The starting design was a nanobody that sat against a bacterial isochorismatase-like domain-containing protein, holding it mainly through CDR2 and CDR3. None of the binders described here was made or assayed; their structures and binding effects are all predictions.

Target sequence: MKPRINAKRAAVLVLDVQNDLVQITPRIKENRILENIAAVIAAARRRRVPVIHITASVRGDFLDIPRDNPLWDGLRKSRQLIFGTRGAAIHRKVRPLKNELVLNKTCVDPFLTTNLGQALQNHDVNAVILTGLWTNWVVEATARHASDMGYRVFIARECVASNTAENHEFAINHILPTICYVVGVKDVLSALR

Starting nanobody: QVQLVESVGGLVQPGDSLRLSCAASGPDVKIAIMAWFRQVPGKEREFVSHISDEGNTKYADSVEGRFTISRDSAKRTVYLQMNTLAPEDTAAYYCAAMTEEELALHPFAQYDSWGQGTLVTVSS

The two are predicted to dock like this:
Amino acid sequence: MKPRINAKRAAVLVLDVQNDLVQITPRIKENRILENIAAVIAAARRRRVPVIHITASVRGDFLDIPRDNPLWDGLRKSRQLIFGTRGAAIHRKVRPLKNELVLNKTCVDPFLTTNLGQALQNHDVNAVILTGLWTNWVVEATARHASDMGYRVFIARECVASNTAENHEFAINHILPTICYVVGVKDVLSALR
Amino acid sequence: QVQLVESVGGLVQPGDSLRLSCAASGPDVKIAIMAWFRQVPGKEREFVSHISDEGNTKYADSVEGRFTISRDSAKRTVYLQMNTLAPEDTAAYYCAAMTEEELALHPFAQYDSWGQGTLVTVSS
């Protein structure tokens, strides 16, 4: 029996779908990831389900991220996701509407450095539909945190991708199904009708 | 390890064009990203452009519209077409690459494979 999504209590999270990350995500065009996310967003808008956009972007002087940390040292060297740059901008295929929240974080987990938790409460949300980049990073971190907080978590498998196929497959097949519902994009679209 | 060899650079006049190439050799591993950087003596190495295996490109603001990156996956080669060269483009140009495995370990573009560099001089 497939788990049901109650659209009246749901929100769609669009996680880190930014130009700098899209540009380095393997097979993102081949697997139509951006198109699938755009379809979920369009369905949510028609059903008046909240769409909340999350970005990761940091200061050009890097004062807002940790030192001596392999992940953040890598970001510093790459100079990707600098606030205000075209690279840090949300990709045009998933562009936010004026009435949709855009929350910027300086870490992997959006609950830690944004008002996401408060925004979900204010919209009376108890279920989250996760989309975005990357599966074993922000998607998994969000799923773990939201699950611990008691949210019903749904992941549209065709709406997530990672920096490698191996890491994506491990997260989507071995980690995420134990703490949330990994469903097809068609199941999400059906629930948002 | 992947080894990278840049083509010979050159001395050119302002307004000229020059095309650099960089070929990868070594183990038959999947190269996720190929890139160009440049360095003026006494300054830090700066990003010029990169291209993914699906052809997604990024350019530094200072070169966008003048430079074009491309790659030939069959030849494991990246190219940089540099048009409308100015004295400010004088630098040592370096090819860089990131394998799919390296991207898994360091998810931001942090290149471990580098060429030896080639000098491009645009006379003043």
């Amino acid at each position: 029996m497939k788990p049901r999504i109650n659209a009246k209590r749901a929100a769609v999270l669009v996680l880190d779908v930014q130009n700098d990350l899209v540009q380095i995500t393997p097979r993102i065009k081949e697997n139509r990831i951006l198109e699938n996310i755009a379809a979920v967003i369009a369905a949510a808008r028609r059903r008046r389900v909240p769409v909340i956009h999350i970005t990761a972007s940091v200061r050009g002087d890097f004062l807002d991220i940790p030192r001596d940390n392999p992940l953040w040292d890598g970001l510093r060297k790459s100079r990707q996701l600098i606030f205000g740059t075209r690279g840090a901008a949300i990709h045009r295929k998933v562009r936010p509407l004026k009435n949709e929240l855009v929350l910027n974080k300086t870490c992997v987990d959006p609950f830690l450095t944004t008002n996401l938790g408060q925004a979900l409460q204010n919209h009376d949300v108890n279920a989250v539909i996760l989309t975005g980049l990357w599966t074993n990073w922000v998607v998994e971190a969000t799923a773990r945190h939201a699950s611990d907080m008691g949210y019903r978590v749904f992941i549209a498998r065709e709406c997530v991708a990672s920096n490698t196929a191996e890491n994506h497959e491990f997260a989507i097949n071995h980690i995420l199904p134990t703490i949330c519902y990994v469903v097809g994009v068609k199941d999400v679209l059906s629930a948002l009708r | 390890q992947v080894q990278l060899v840049e083509s010979v650079g050159g001395l050119v006049q302002p307004g000229d064009s020059l095309r650099l190439s960089c070929a990868a050799s070594g183990p038959d591993v999947k190269i996720a990203i190929m890139a160009w950087f440049r360095q003026v003596p006494g300054k830090e190495r700066e990003f010029v452009s990169h291209i993914s295996d699906e052809g997604n490109t990024k350019y530094a603001d200072s070169v966008e519209g003048r430079f074009t990156i491309s790659r030939d996956s069959a030849k494991r080669t990246v190219y940089l077409q540099m048009n409308t060269l100015a004295p400010e483009d004088t630098a040592a140009y370096y090819c860089a690459a990131m394998t799919e495995e390296e991207l898994a370990l360091h998810p931001f573009a942090q290149y471990d494979s580098w060429g030896q560099g080639t000098l491009v001089t645009v006379s003043s």

Numbering runs sequentially along each chain, not by an antibody scheme, and residues belong to the binder unless assigned to the target. In CDR3, P107 lay against target L71, W134 and W137, and F108 against target L71, G74, L75 and L81. The CDR2 side was more polar: E54 hydrogen-bonded to the target backbone from R27 to E30, and K58 formed a salt bridge with target D20. Framework E64 paired with target R86.

The first mutant, A104Q, was predicted to impair binding. A104 had rested on target T164, and with glutamine the nanobody could not be placed reliably. The longer side chain may have lacked room.

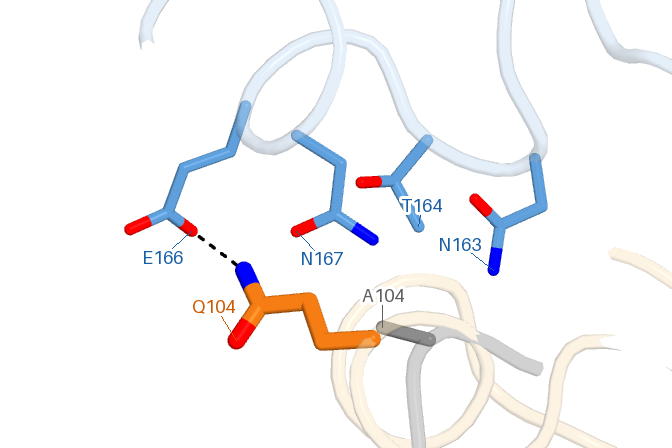
A104Q near target N163, T164 and N167, with the old side chain gray, the new one orange and target residues blue. In every panel, a dashed line is a polar contact in that particular model; the text counts only contacts that most of the models share.

With E100N/F108Y, predicted affinity decreased. E100 had only grazed the target, whereas F108 had lain among its leucines, where an added hydroxyl could be costly to bury. The pose was uncertain, however, and either replacement could have been responsible.

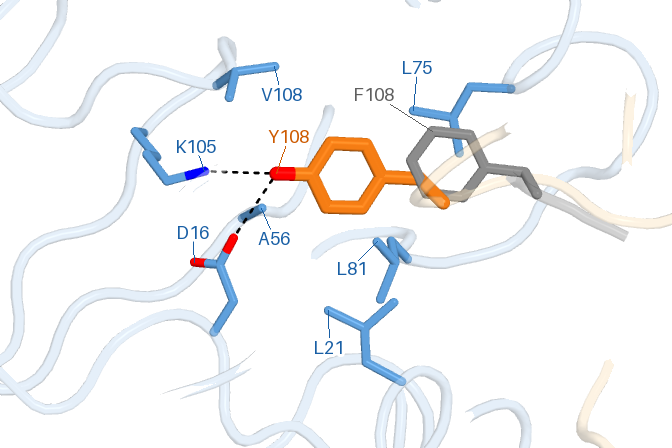
F108Y with nearby target residues, including L21, L75 and L81.

E54A/P107E was expected to hurt greatly, and gave no dependable pose. Alanine cannot supply the side-chain hydrogen bonds that E54 had made, and glutamate put a charge where proline had met the target's tryptophans. Both were plausible causes.

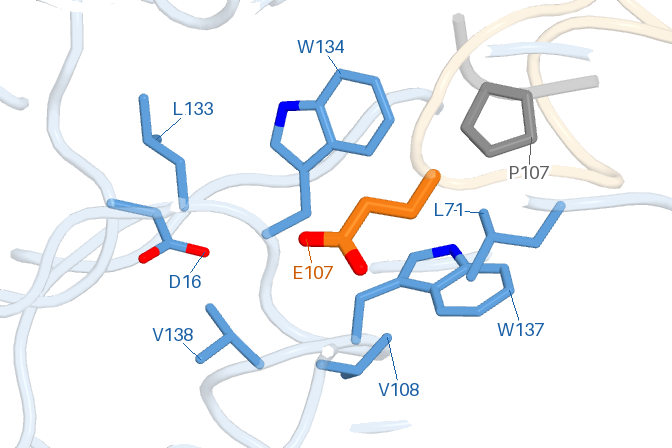
P107E with target residues including L71, W134 and W137.

Predicted affinity was lower for N56R/E100L. N56 had touched target Q23 and hydrogen-bonded to target K29, a lysine that might repel an incoming arginine. Without a trustworthy pose, this remained conjecture, as did any effect of L100.

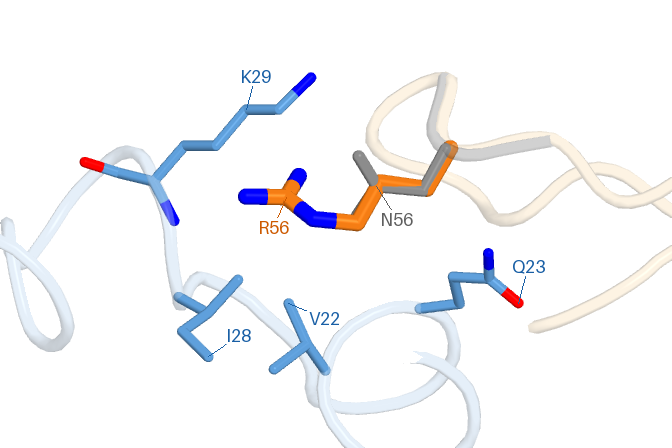
N56R, laid onto the earlier design's pose, near target Q23 and K29.

K30A/I33L left predicted affinity about the same. Alanine removed a positive charge from beside target R27 but made no lasting contact, while leucine met target I24 as isoleucine had. The parent sequence was kept.

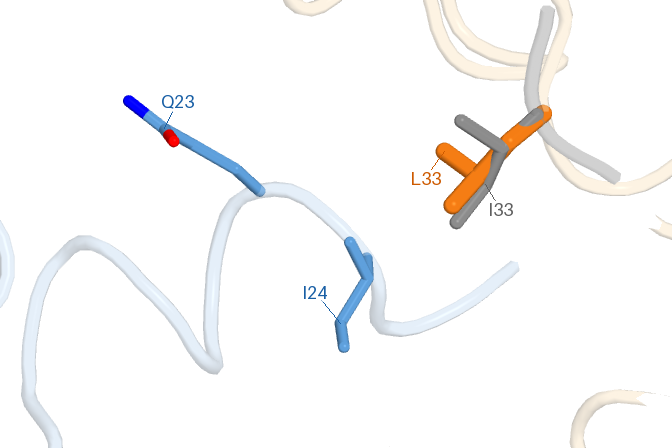
I33L beside target Q23 and I24.

The modelled interface deteriorated sharply with T57Y/F108D, and no reliable pose emerged. T57 had merely brushed target Q23, but F108 had occupied a hydrophobic patch that a short, charged aspartate would probably suit poorly. The bulky tyrosine may also have contributed.

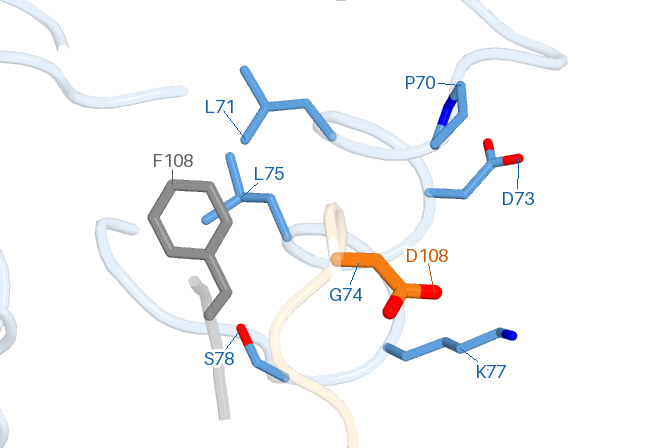
F108D, laid onto the earlier design's pose, near target L71, G74 and L75.

E54Q/T57Y was predicted to impair binding severely. An amide might accept hydrogen bonds from the target backbone less well than the carboxylate had. Yet the pose was unresolved, and T57Y had also appeared in the preceding mutant, so the loss could not be assigned to glutamine.

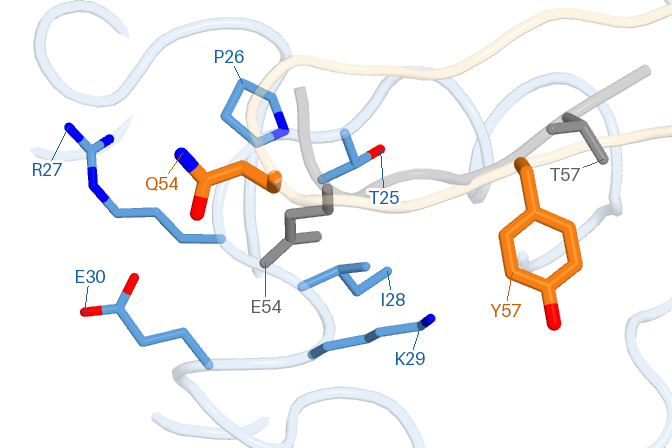
E54Q/T57Y with the target segment from T25 to E30.

With K30R/A109L, predicted affinity increased greatly, and this mutant became the parent sequence. L109 kept the backbone hydrogen bond to target Q80 and added packing against target I24 and Q80. R30, like the lysine before it, left a positive charge near target R27. The leucine's longer nonpolar reach was therefore the likelier explanation, though it was not tried alone.

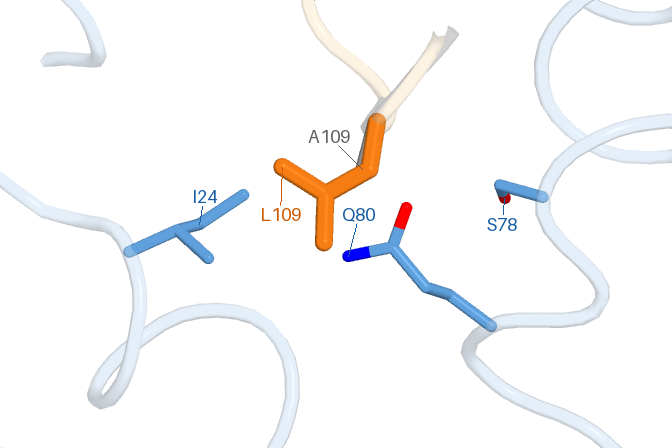
A109L with target I24, S78 and Q80.

L103F/H106R was predicted to improve binding, and both replacements were carried forward. L103 had lain against target P26 and N163; phenylalanine contacted target I24, W134 and N163 while preserving the backbone hydrogen bond to that asparagine. The broad ring appeared to span this surface better, whereas neither residue at 106 held a steady contact. Elsewhere, A104 gained a backbone hydrogen bond to target N167, and E54 lost one to target K29.

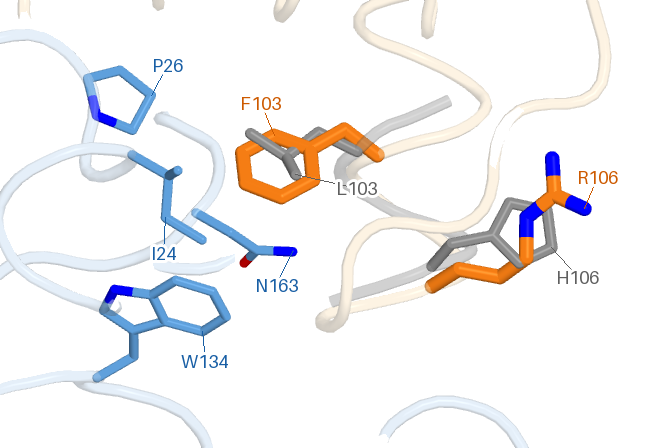
L103F/H106R with target I24, P26, W134 and N163.

For H50K/F103I, predicted affinity was much lower. Isoleucine retained the backbone bond to target N163 but no longer reached target I24 or W134. Lysine pressed against target Q23, which H50 had only skimmed. The missing ring, the added charge or both could have accounted for the decline.

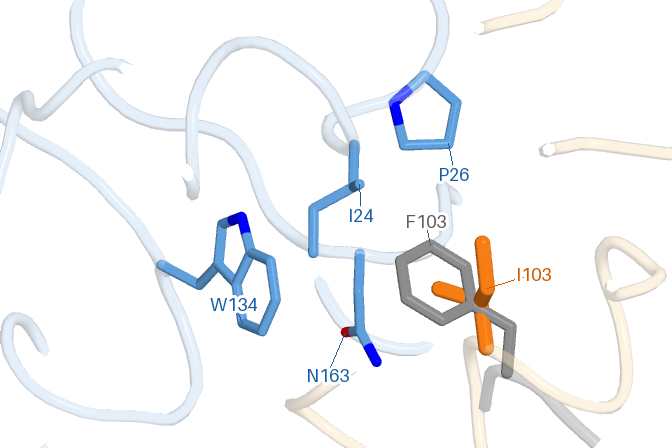
F103I with target I24, P26, W134 and N163.

The single replacement F103Y was expected to hurt. Tyrosine kept the ring's contacts and even added a hydrogen bond to the backbone of target I24. However, I33 lost its packing on that residue, E54 lost its bond to target I28, and N56 traded its bond to target K29 for one to the backbone of target Q23. Accommodating the hydroxyl apparently cost more than the new bonds returned.

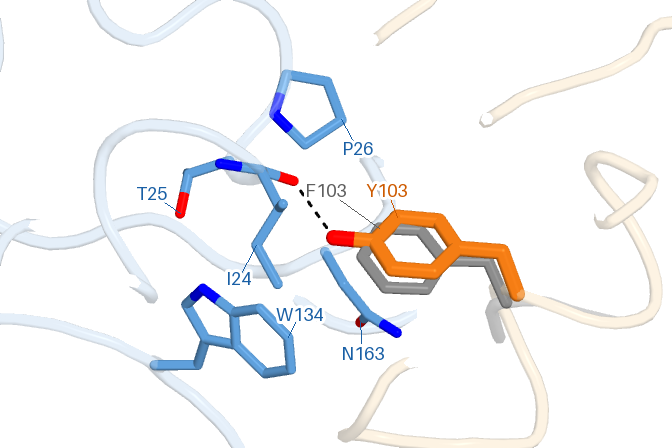
F103Y with target I24, T25, P26, W134 and N163.

Q110F made no appreciable difference to predicted affinity and was not retained. Phenylalanine kept the contact with target G74 and added one with target K77, but contacts elsewhere were both gained and lost, perhaps cancelling out.

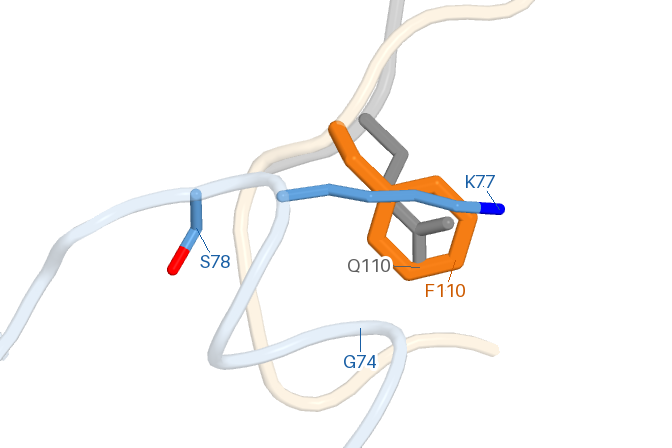
Q110F beside target G74, K77 and S78.

The modelled interface improved with S52T, which entered the parent sequence. Serine had lightly touched target Q23, and threonine brushed target I24 as well. N56 gained a hydrogen bond to the backbone of target Q23, while I33 and E54 gave up contacts. The extra methyl group may have adjusted how CDR2 was seated, but the contacts did not clearly explain the gain.

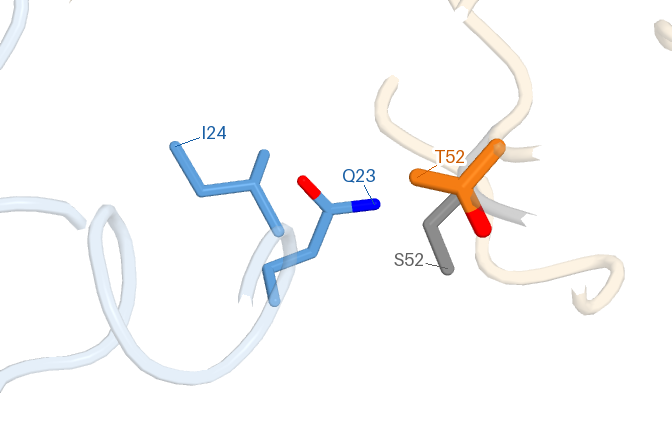
S52T beside target Q23 and I24.

E54S/F103V decreased predicted affinity. In the parent sequence, E54 now lay on target P26 and bonded to the backbone of target R27; serine did neither. Valine kept the backbone bond to target N163 but none of the ring's packing. Both side chains seemed too short for their sites.

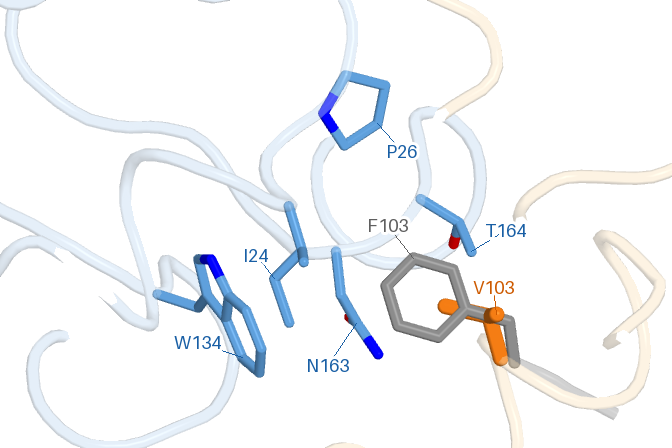
F103V with target I24, P26, W134 and N163.

T52M/L109K was expected to hurt substantially. Methionine reached target I24 and P26, but lysine lost the leucine's hold on target I24 and Q80, including the backbone bond. P107 and F108 also parted from target L71 and L81, respectively. Despite some new contacts, either the bulk at 52 or the charge at 109 may have unsettled CDR3.

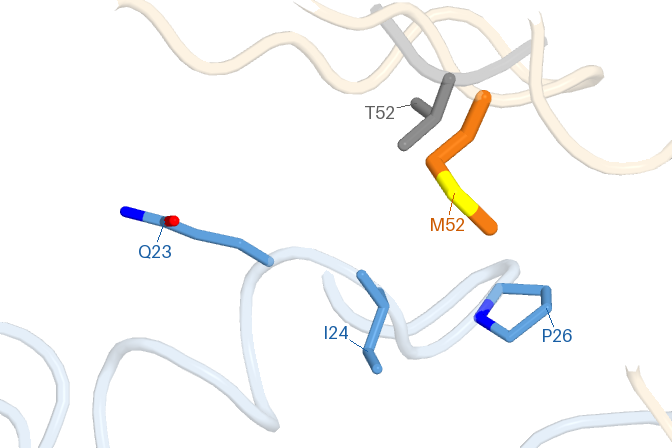
T52M with target Q23, I24 and P26.

With E54K/F103H, the modelled interface deteriorated markedly. Lysine still touched target P26 but lost the hydrogen bond to the backbone of target R27, consistent with its inability to act as an acceptor. Histidine, smaller and more polar than phenylalanine, kept target I24 and N163 but lost target P26 and W134.

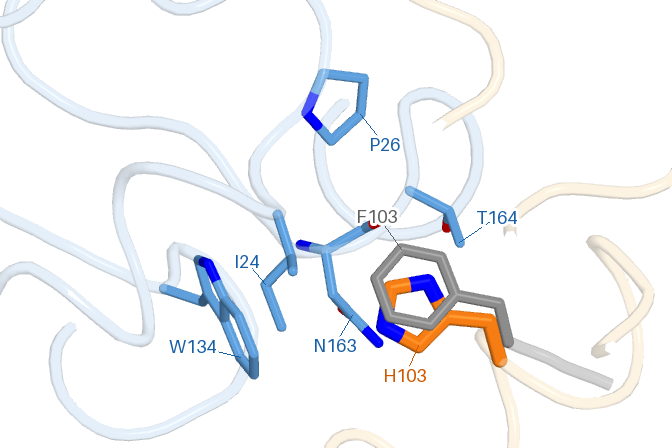
F103H with target I24, P26, W134 and N163.

Predicted affinity was essentially unchanged by E100Y/P107L, so the parent sequence stood. Leucine met target L71, W134 and W137 just as proline had, suggesting that this site could accept another nonpolar residue. New contacts of Y100 with target T164 and of F108 with target W72 brought no evident benefit.

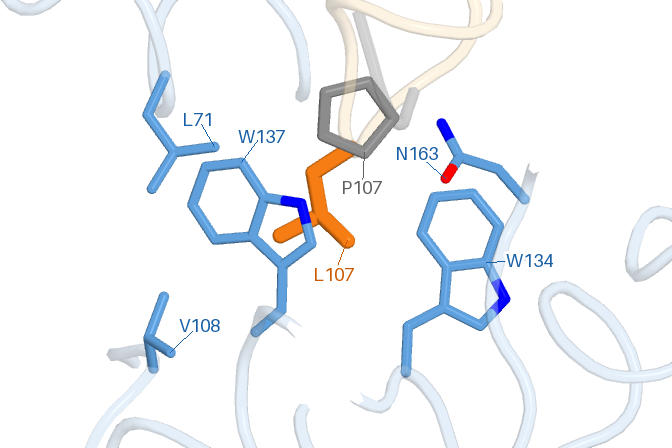
P107L with target residues including L71, W134 and W137.

K58Y/A104Y was predicted to impair binding strongly. Y58 exchanged the salt bridge with target D20 for packing on target Q23. Y104 lay against target T164 and N167 but lacked the backbone hydrogen bond to the latter, and N56 lost its bond to the backbone of target Q23. Added aromatic surface apparently did not compensate for these polar interactions.

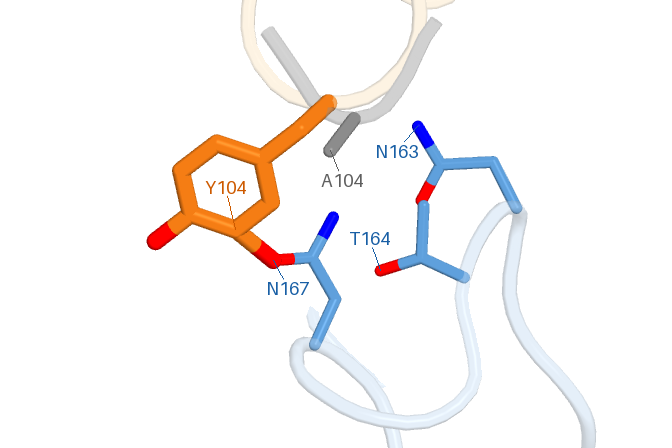
A104Y with target N163, T164 and N167.

The best design overall thus carried K30R/S52T/L103F/H106R/A109L. Its interface was modelled with confidence, and its predicted affinity was far higher than that of the starting nanobody.

Final sequence: QVQLVESVGGLVQPGDSLRLSCAASGPDVRIAIMAWFRQVPGKEREFVSHITDEGNTKYADSVEGRFTISRDSAKRTVYLQMNTLAPEDTAAYYCAAMTEEEFALRPFLQYDSWGQGTLVTVSS

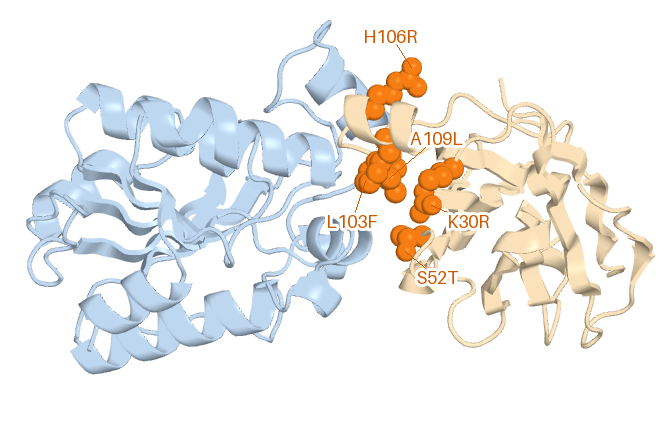
The final complex, with the target pale blue, the binder pale orange and side chains that differ from the start as orange spheres.

Against this target, the predictions favored a nonpolar CDR3 face. Phenylalanine at 103 covered target I24, P26, W134 and N163; proline or leucine at 107 met the tryptophans; F108 sat among the leucines; and leucine at 109 spanned target I24 and Q80. Backbone hydrogen bonds from 103, 104 and 109 accompanied this packing. On the polar side, they favored threonine at 52, glutamate at 54 against the target backbone, hydrogen bonds from H50, N56 and T57 to target Q23, and salt bridges from K58 to target D20 and from D61 and E64 to target R86.

The predictions disfavored tyrosine at 103 and glutamine at 104, each tried alone. Less certainly, because the replacements came in pairs, they argued against smaller residues at 103, a hydroxyl at 108, charges at 107 to 109, tyrosine at 57 or 104, and the loss of E54 or K58. Extra aromatic contact at 100 or 110 offered no predicted advantage.